Scientist: How does a small helical protein grip a surface that mixes greasy side chains with charged and polar ones, covering the former without stranding the latter away from water? Our target is a phage integrase SAM-like domain-containing protein from an unclassified Chryseobacterium.

The target sequence is MKNHFLGIDEKKMTIIEIFKDHNQQMKDLIGKSFSKGTWDRYETSLRHTKEFMKWKYKVSDMDERDINPAFISNYEFWLRTVRKCANNKAKQLIHRII

The starting binder is QASPFAFLFALARPEFRRSSKRPGGDRFEDDQDLIRAVQQFAQRSYKEDGRYDDDFLAFLYFLLNYLTEKAKQ

Structure prediction before any mutation:
Amino acid sequence: MKNHFLGIDEKKMTIIEIFKDHNQQMKDLIGKSFSKGTWDRYETSLRHTKEFMKWKYKVSDMDERDINPAFISNYEFWLRTVRKCANNKAKQLIHRII
Amino acid sequence: QASPFAFLFALARPEFRRSSKRPGGDRFEDDQDLIRAVQQFAQRSYKEDGRYDDDFLAFLYFLLNYLTEKAKQ
Repeated sequence: MKNHFLGIDEKKMTIIEIFKDHNQQMKDLIGKSFSKGTWDRYETSLRHTKEFMKWKYKVSDMDERDINPAFISNYEFWLRTVRKCANNKAKQLIHRII
Repeated sequence: QASPFAFLFALARPEFRRSSKRPGGDRFEDDQDLIRAVQQFAQRSYKEDGRYDDDFLAFLYFLLNYLTEKAKQ
């Protein structure tokens, strides 16, 4: 019962939901505290974070408390190997789709 | 199978290897451990001319910002 009150609230504290909120705050400050290019970078990172979780853990989102050293290491590894080999024969292709 | 070099690099980072006896396996002890690890990655990446992928850096900075704000509450 209580969590519906706070769910909004605490945003459920899932990675994708807090990342979306972070990026929205950046978007609102484009031209003041952040460039559009910086916001674009964070939007791309959000998208690839979703892809990584789907690929590695078969989920669309994760509780932020489930982030651990292995998550961080595996994500960095995935970006350098699996995604680089499978999708990024030309970085421009990935950049263009996003 | 992961490239030995890339895999070794990921696992050899001091911030993750320092804790060879990870409590409960793969969990940080608390938010401060995670903040410290993220800060070390971000600091190293900034000083080493973007050695890490931009997507990874953006993810680390997002986490650092979130965890830092959380710690203020």

Colleague: Bear in mind that every structure and binding effect here is computed, and none is measured. The starting binder meets the target mainly through its third helix, with help from its second. Each design is compared with the best so far, the incumbent.

Scientist: Does F59I+L63N confer improved recognition of the target?

Colleague: No, predicted recognition worsens. In the binder's third helix, Phe59 lies against the target's Thr49, Phe71 and Tyr75, while Leu63 meets its Ile67. The variant has no reliable placement. Losing a ring and putting an amide beside a greasy residue could each hurt, but we cannot separate them.

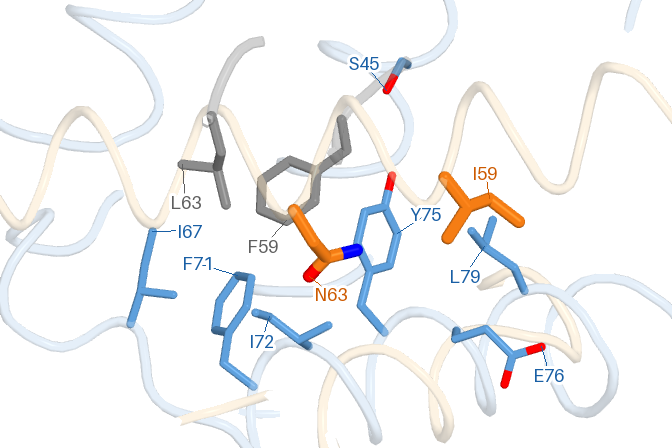
F59I+L63N is laid onto the earlier pose near the target's Ile67, Phe71 and Tyr75, with old side chains gray, new ones orange and target residues blue. The close-ups each come from a single predicted structure, whose polar contacts are dashed; the text follows the consensus of the predictions, so the two can differ.

Scientist: Could S3V+F62T weaken the interaction?

Colleague: Yes, it likely weakens it. The binder's Ser3, in a loop, has no lasting contact, but its Phe62, in the third helix, covers the target's Ile18, Phe19 and His22. Threonine is probably too small for that patch, though the variant's position is too uncertain to tell.

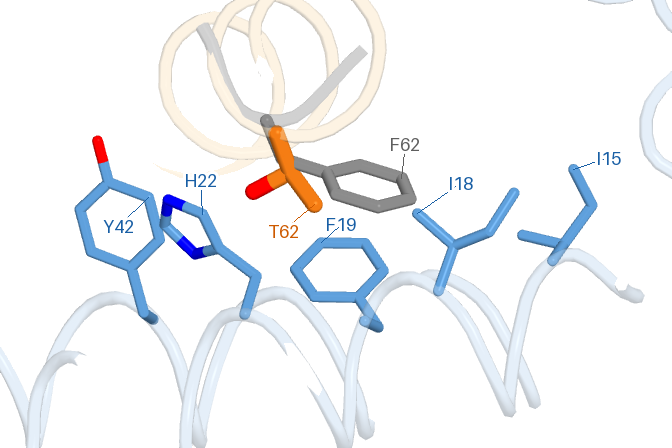
F62T is shown with the target's Ile18, Phe19 and His22.

Scientist: What happens to binding in the K70M variant?

Colleague: It likely stays put. Lys70, late in the binder's third helix, forms a salt bridge with the target's Glu64, and methionine makes no lasting contact. The binder shifts, trading a few contacts elsewhere. The bridge seems dispensable, as ion pairs exposed to water often are.

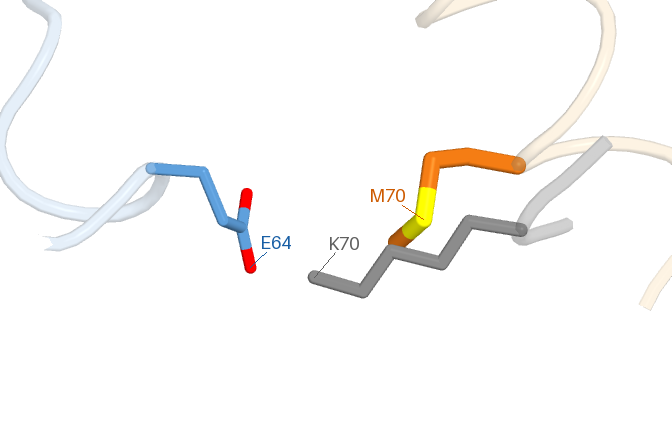
K70M is shown with the target's Glu64.

Scientist: Tell me whether F56Q+F62W gains or loses affinity.

Colleague: It is predicted to lose affinity. The binder's Phe56, also in the third helix, rests on the target's Ile72, Glu76 and Leu79. Glutamine makes that position polar, while tryptophan may crowd the patch that Phe62 covers. With no dependable model of the complex, either could be responsible.

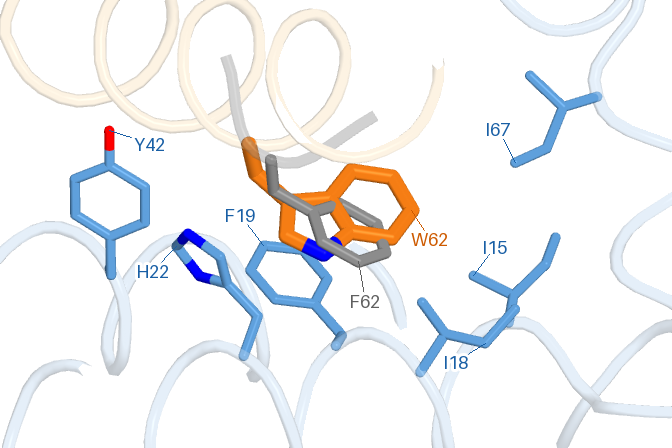
F62W is shown with the target's Ile18, Phe19, His22 and Tyr42.

Scientist: Does D55S improve recognition?

Colleague: Yes, predicted recognition improves, and this becomes the incumbent. Early in the binder's third helix, serine keeps what aspartate had: contact with the target's Ser45 and His48, a backbone hydrogen bond to the first and a hydrogen bond to the second. The binder shifts, and its Tyr66 leaves the target's Met13. The contacts don't explain the gain, but a neutral hydroxyl may be cheaper to bury than a carboxylate.

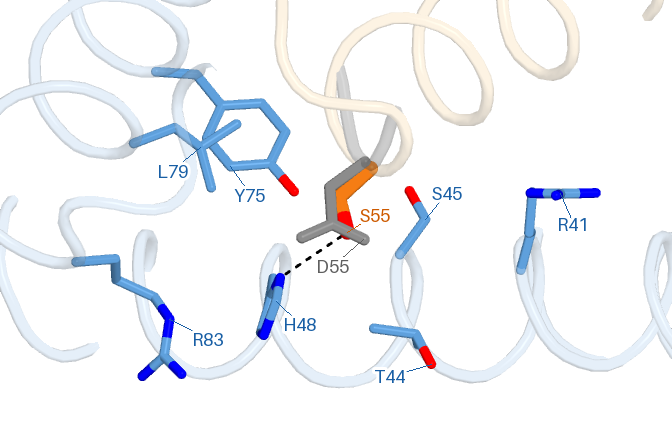
D55S is shown with the target's Arg41, Ser45 and His48.

Scientist: With Ser55 in place, could D33M+A58Y weaken the interaction?

Colleague: Unlikely; it should stay similar. Binder position 33, in the second helix, has no steady partner either way. In the third helix, Ala58 touches the target's Tyr42, and tyrosine reaches Arg41 as well. A shift also brings the binder's Arg27 near the target's Arg65, and repulsion might offset the added contact. The incumbent stays.

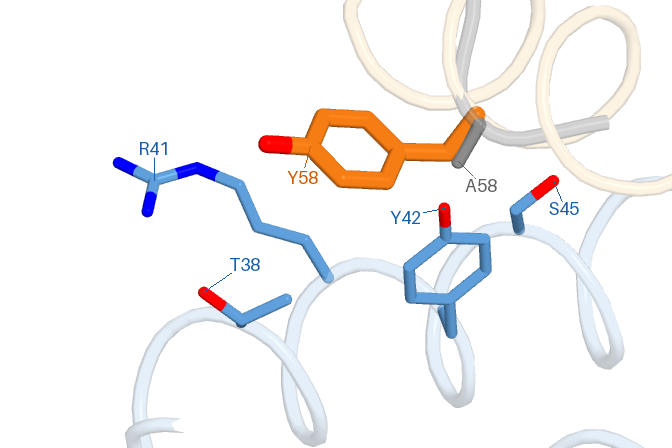
A58Y is shown with the target's Arg41 and Tyr42.

Scientist: What happens to binding with F56N?

Colleague: It likely goes down sharply. The incumbent's Phe56 spans the target's Ile72, Tyr75, Glu76 and Leu79, whereas asparagine reaches only Leu79. As the binder moves, its second helix gains contacts, but its Ser55 loses the hydrogen bond to the target's His48. An amide seems poorly suited to this largely greasy spot.

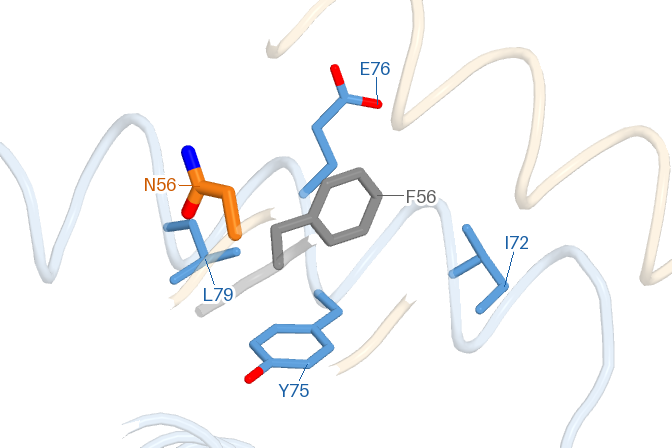
F56N is shown with the target's Ile72, Tyr75, Glu76 and Leu79.

Scientist: Tell me whether F41V+L63P gains or loses affinity.

Colleague: It is expected to lose affinity. The binder's Phe41, in the second helix, has no steady contact in the incumbent, and neither does valine. Proline gives up Leu63's contact with the target's Ile67, and the interface rearranges. Lacking a backbone NH, proline may also distort the third helix, though its effect is not isolated.

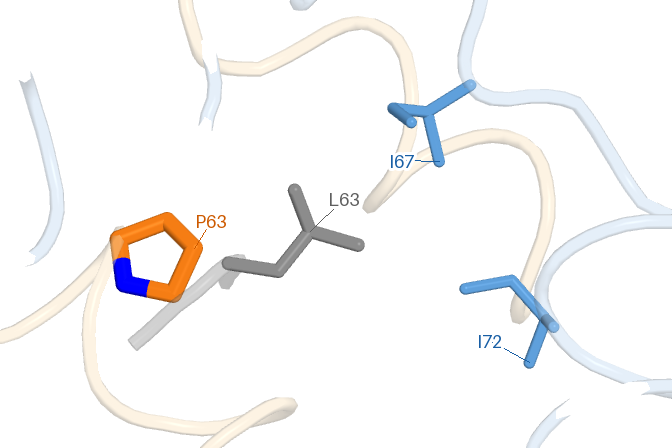
L63P is shown with the target's Ile67 and Ile72.

Scientist: Does F16L improve recognition?

Colleague: No; predicted recognition is essentially unaffected. Position 16 lies in a binder loop, where neither side chain holds on to the target. The binder shifts, but the mutation is not kept.

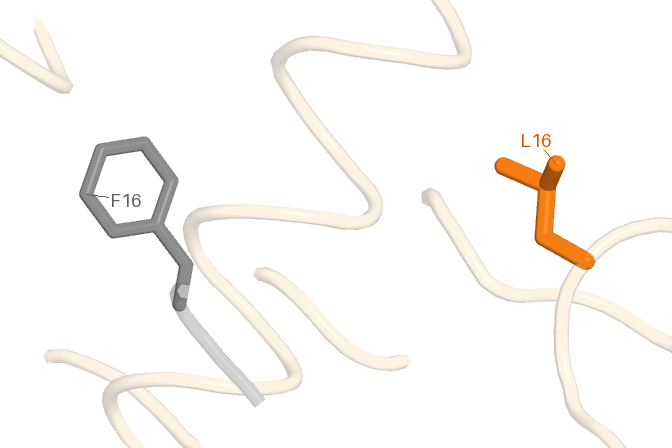
F16L is shown with the old binder laid onto the new pose and no target residue close enough to draw.

Scientist: Could A58Y+F59Y weaken the interaction?

Colleague: Yes, it likely weakens it greatly, and no trustworthy placement emerges. The binder's Ala58 meets the target's Tyr42, and its Phe59 nestles among Phe19, Thr49, Phe71 and Tyr75. A58Y was tolerated alongside D33M, so suspicion falls on F59Y, whose hydroxyl may be buried without a partner. Two neighboring tyrosines could also crowd each other.

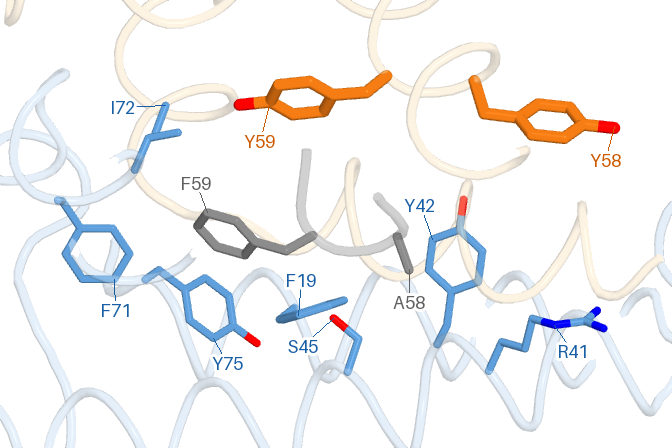
A58Y+F59Y is laid onto the earlier pose near the target's Phe19, Tyr42, Phe71 and Tyr75.

Scientist: What happens to binding with D30V+F59H?

Colleague: It likely falls steeply, with the binder's position unresolved. Its Asp30, in the second helix, has no regular partner. Histidine keeps a ring at 59, but a smaller, more polar one. That pocket appears to prefer a large nonpolar ring, although every replacement so far comes with a second mutation.

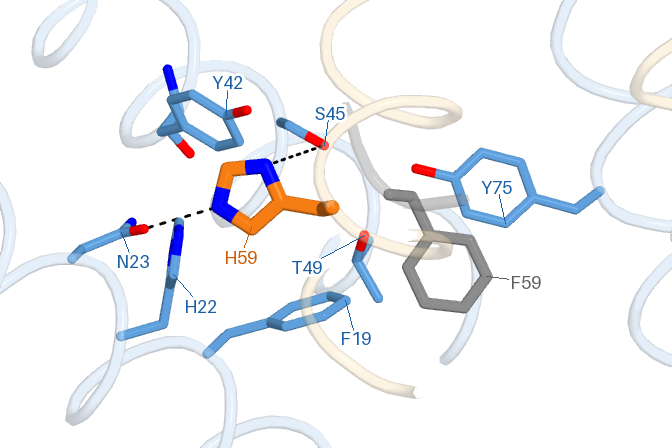
F59H is shown with the target's Phe19, Thr49 and Tyr75.

Scientist: Tell me whether Y66K gains or loses affinity.

Colleague: It is predicted to lose a great deal. Tyr66, in the binder's third helix, lies against the target's Ile18 and Glu64. Lysine keeps only Ile18 in a shifted complex and forms no salt bridge with Glu64. A broad ring apparently serves better here than a flexible chain of opposite charge.

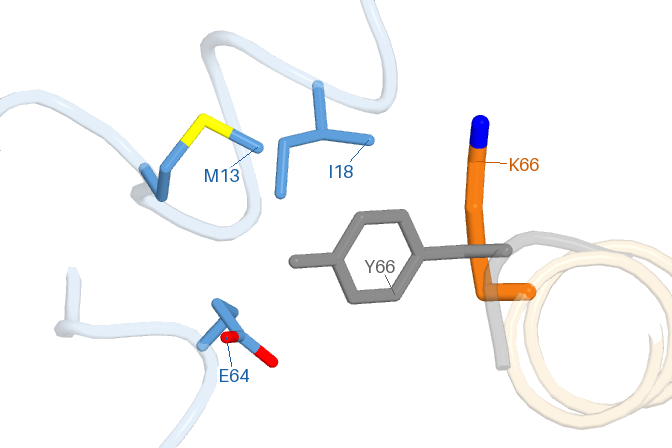
Y66K is shown with the target's Met13, Ile18 and Glu64.

Scientist: Does D54P+F56Q improve recognition?

Colleague: No, predicted recognition worsens greatly. Asp54, early in the binder's third helix, forms a salt bridge with the target's Arg41, which proline cannot do. Glutamine again puts an amide in place of Phe56. Both could hurt, and the modelled complex is too uncertain to divide the blame.

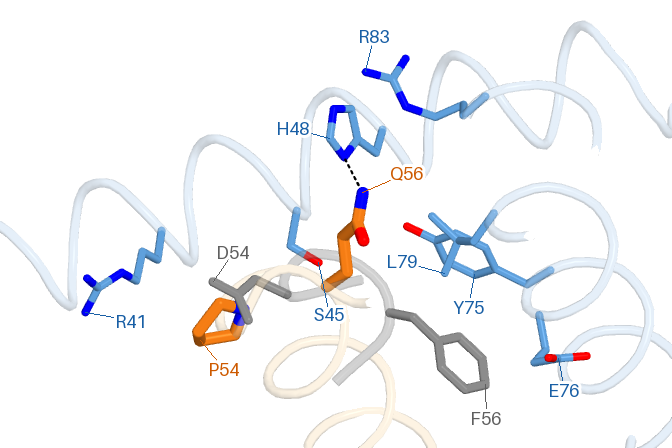
D54P+F56Q is shown with the target's Arg41, Tyr75, Glu76 and Leu79.

Scientist: Could P23S+R27S weaken the interaction?

Colleague: Unlikely; it should stay similar. Both lie in a binder loop. Pro23 has no steady contact, while Arg27 hydrogen bonds to the backbone of the target's Arg65. Neither serine engages the target after the binder shifts, so that bond seems to count for little. The incumbent stands.

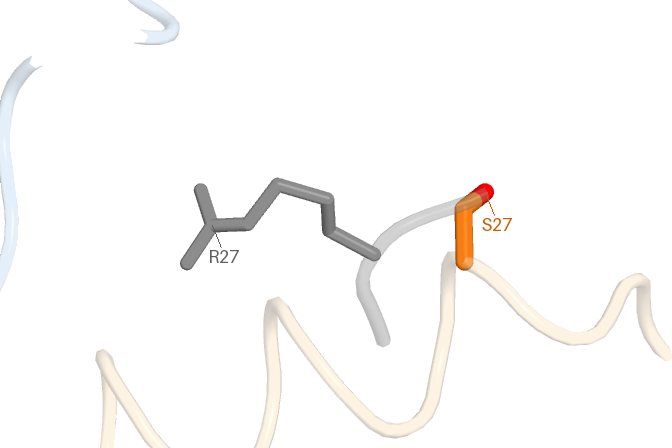
R27S is shown with the old binder laid onto the new pose and no target residue within drawing range.

Scientist: What happens to binding with A6D+F56V?

Colleague: It likely goes up greatly, making this the incumbent. Binder position 6, in the first helix, has no lasting contact before or after. Val56 only grazes the target's Leu79, but the binder resettles. Its Phe41 now reaches the target's Tyr75 and Glu76, which Phe56 used to cover, and its Ala37 meets Pro69. Meanwhile the binder's Tyr52 leaves Glu76, and its Phe59 leaves Thr49 and Phe71.

Valine may make room for the second helix without introducing the polarity of asparagine or glutamine. Still, Asp6 arrives with it, so neither mutation alone gets the credit.

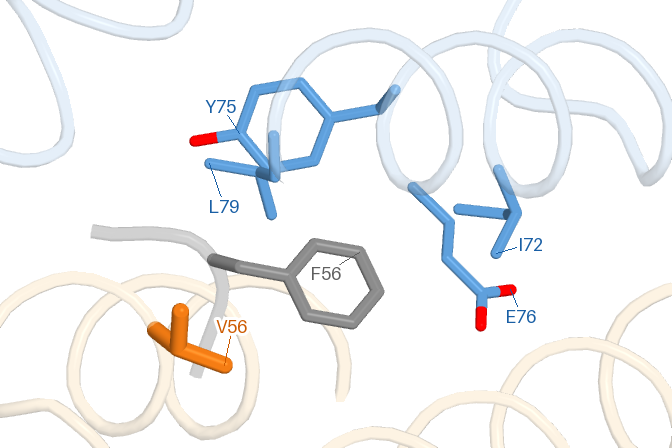
F56V is shown with the target's Ile72, Tyr75, Glu76 and Leu79.

Scientist: Tell me whether adding E15V gains or loses affinity.

Colleague: It is predicted to lose much affinity. Position 15 is in a binder loop, and neither glutamate nor valine has a steady target contact, so the contacts offer no explanation. An effect on the binder's own fold is only a guess.

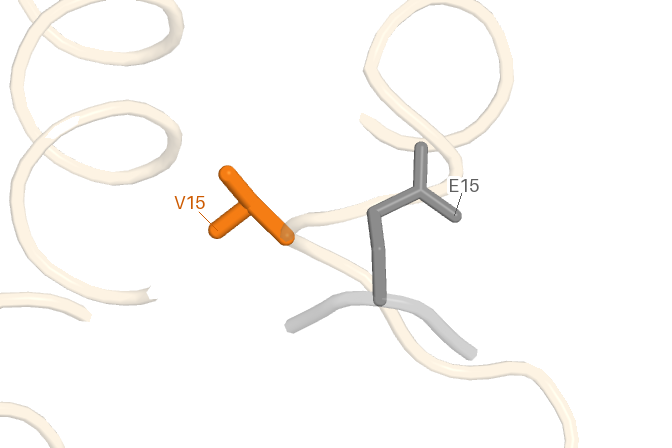
E15V is shown with the old binder laid onto the new pose and no target residue near enough to appear.

Scientist: Which design comes out best overall?

Colleague: The one carrying A6D+D55S+F56V, with a confidently modelled interface and far better predicted binding than the start.

Its sequence is QASPFDFLFALARPEFRRSSKRPGGDRFEDDQDLIRAVQQFAQRSYKEDGRYDDSVLAFLYFLLNYLTEKAKQ

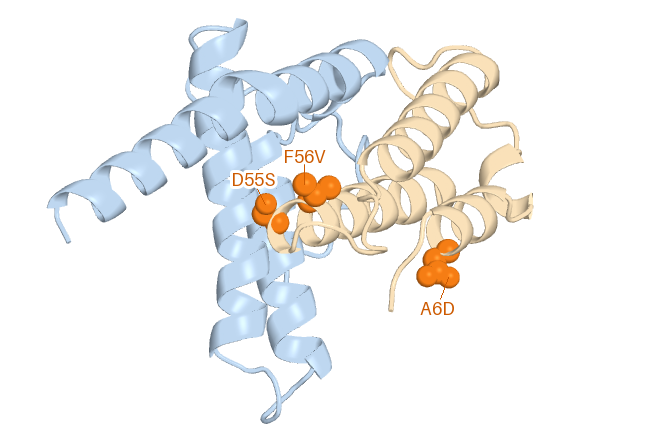
The final complex is shown with the target pale blue, the binder pale orange and the side chains changed by A6D+D55S+F56V as orange spheres.

Scientist: So what does this target want from a binder?

Colleague: The predictions favor aromatic rings along the binder's third helix: Phe59 against the target's Phe19, Ile72 and Tyr75, Phe62 against its Ile18, Phe19 and His22, and Tyr66 against its Ile18, Glu64 and Ile67. The binder's Leu63 and its second helix, through Leu34, Ala37, Val38 and Phe41, add nonpolar cover across the target's stretch from Ile67 to Leu79.

At binder position 55, they favor a small, neutral hydrogen-bonding side chain facing the target's Ser45 and His48. At 56, the best design has a small nonpolar one, with Phe41 covering the neighboring surface. The binder's Arg44 pairs with the target's Glu76, though its worth is untested, and the polar contacts of its Lys70 and Arg27 look dispensable.

The predictions argue against amides at binder position 56, lysine at 66 and valine at 15. Less directly, since those mutations come in pairs, they discourage replacing Phe59 or Phe62, making Leu63 polar, or putting proline in the third helix.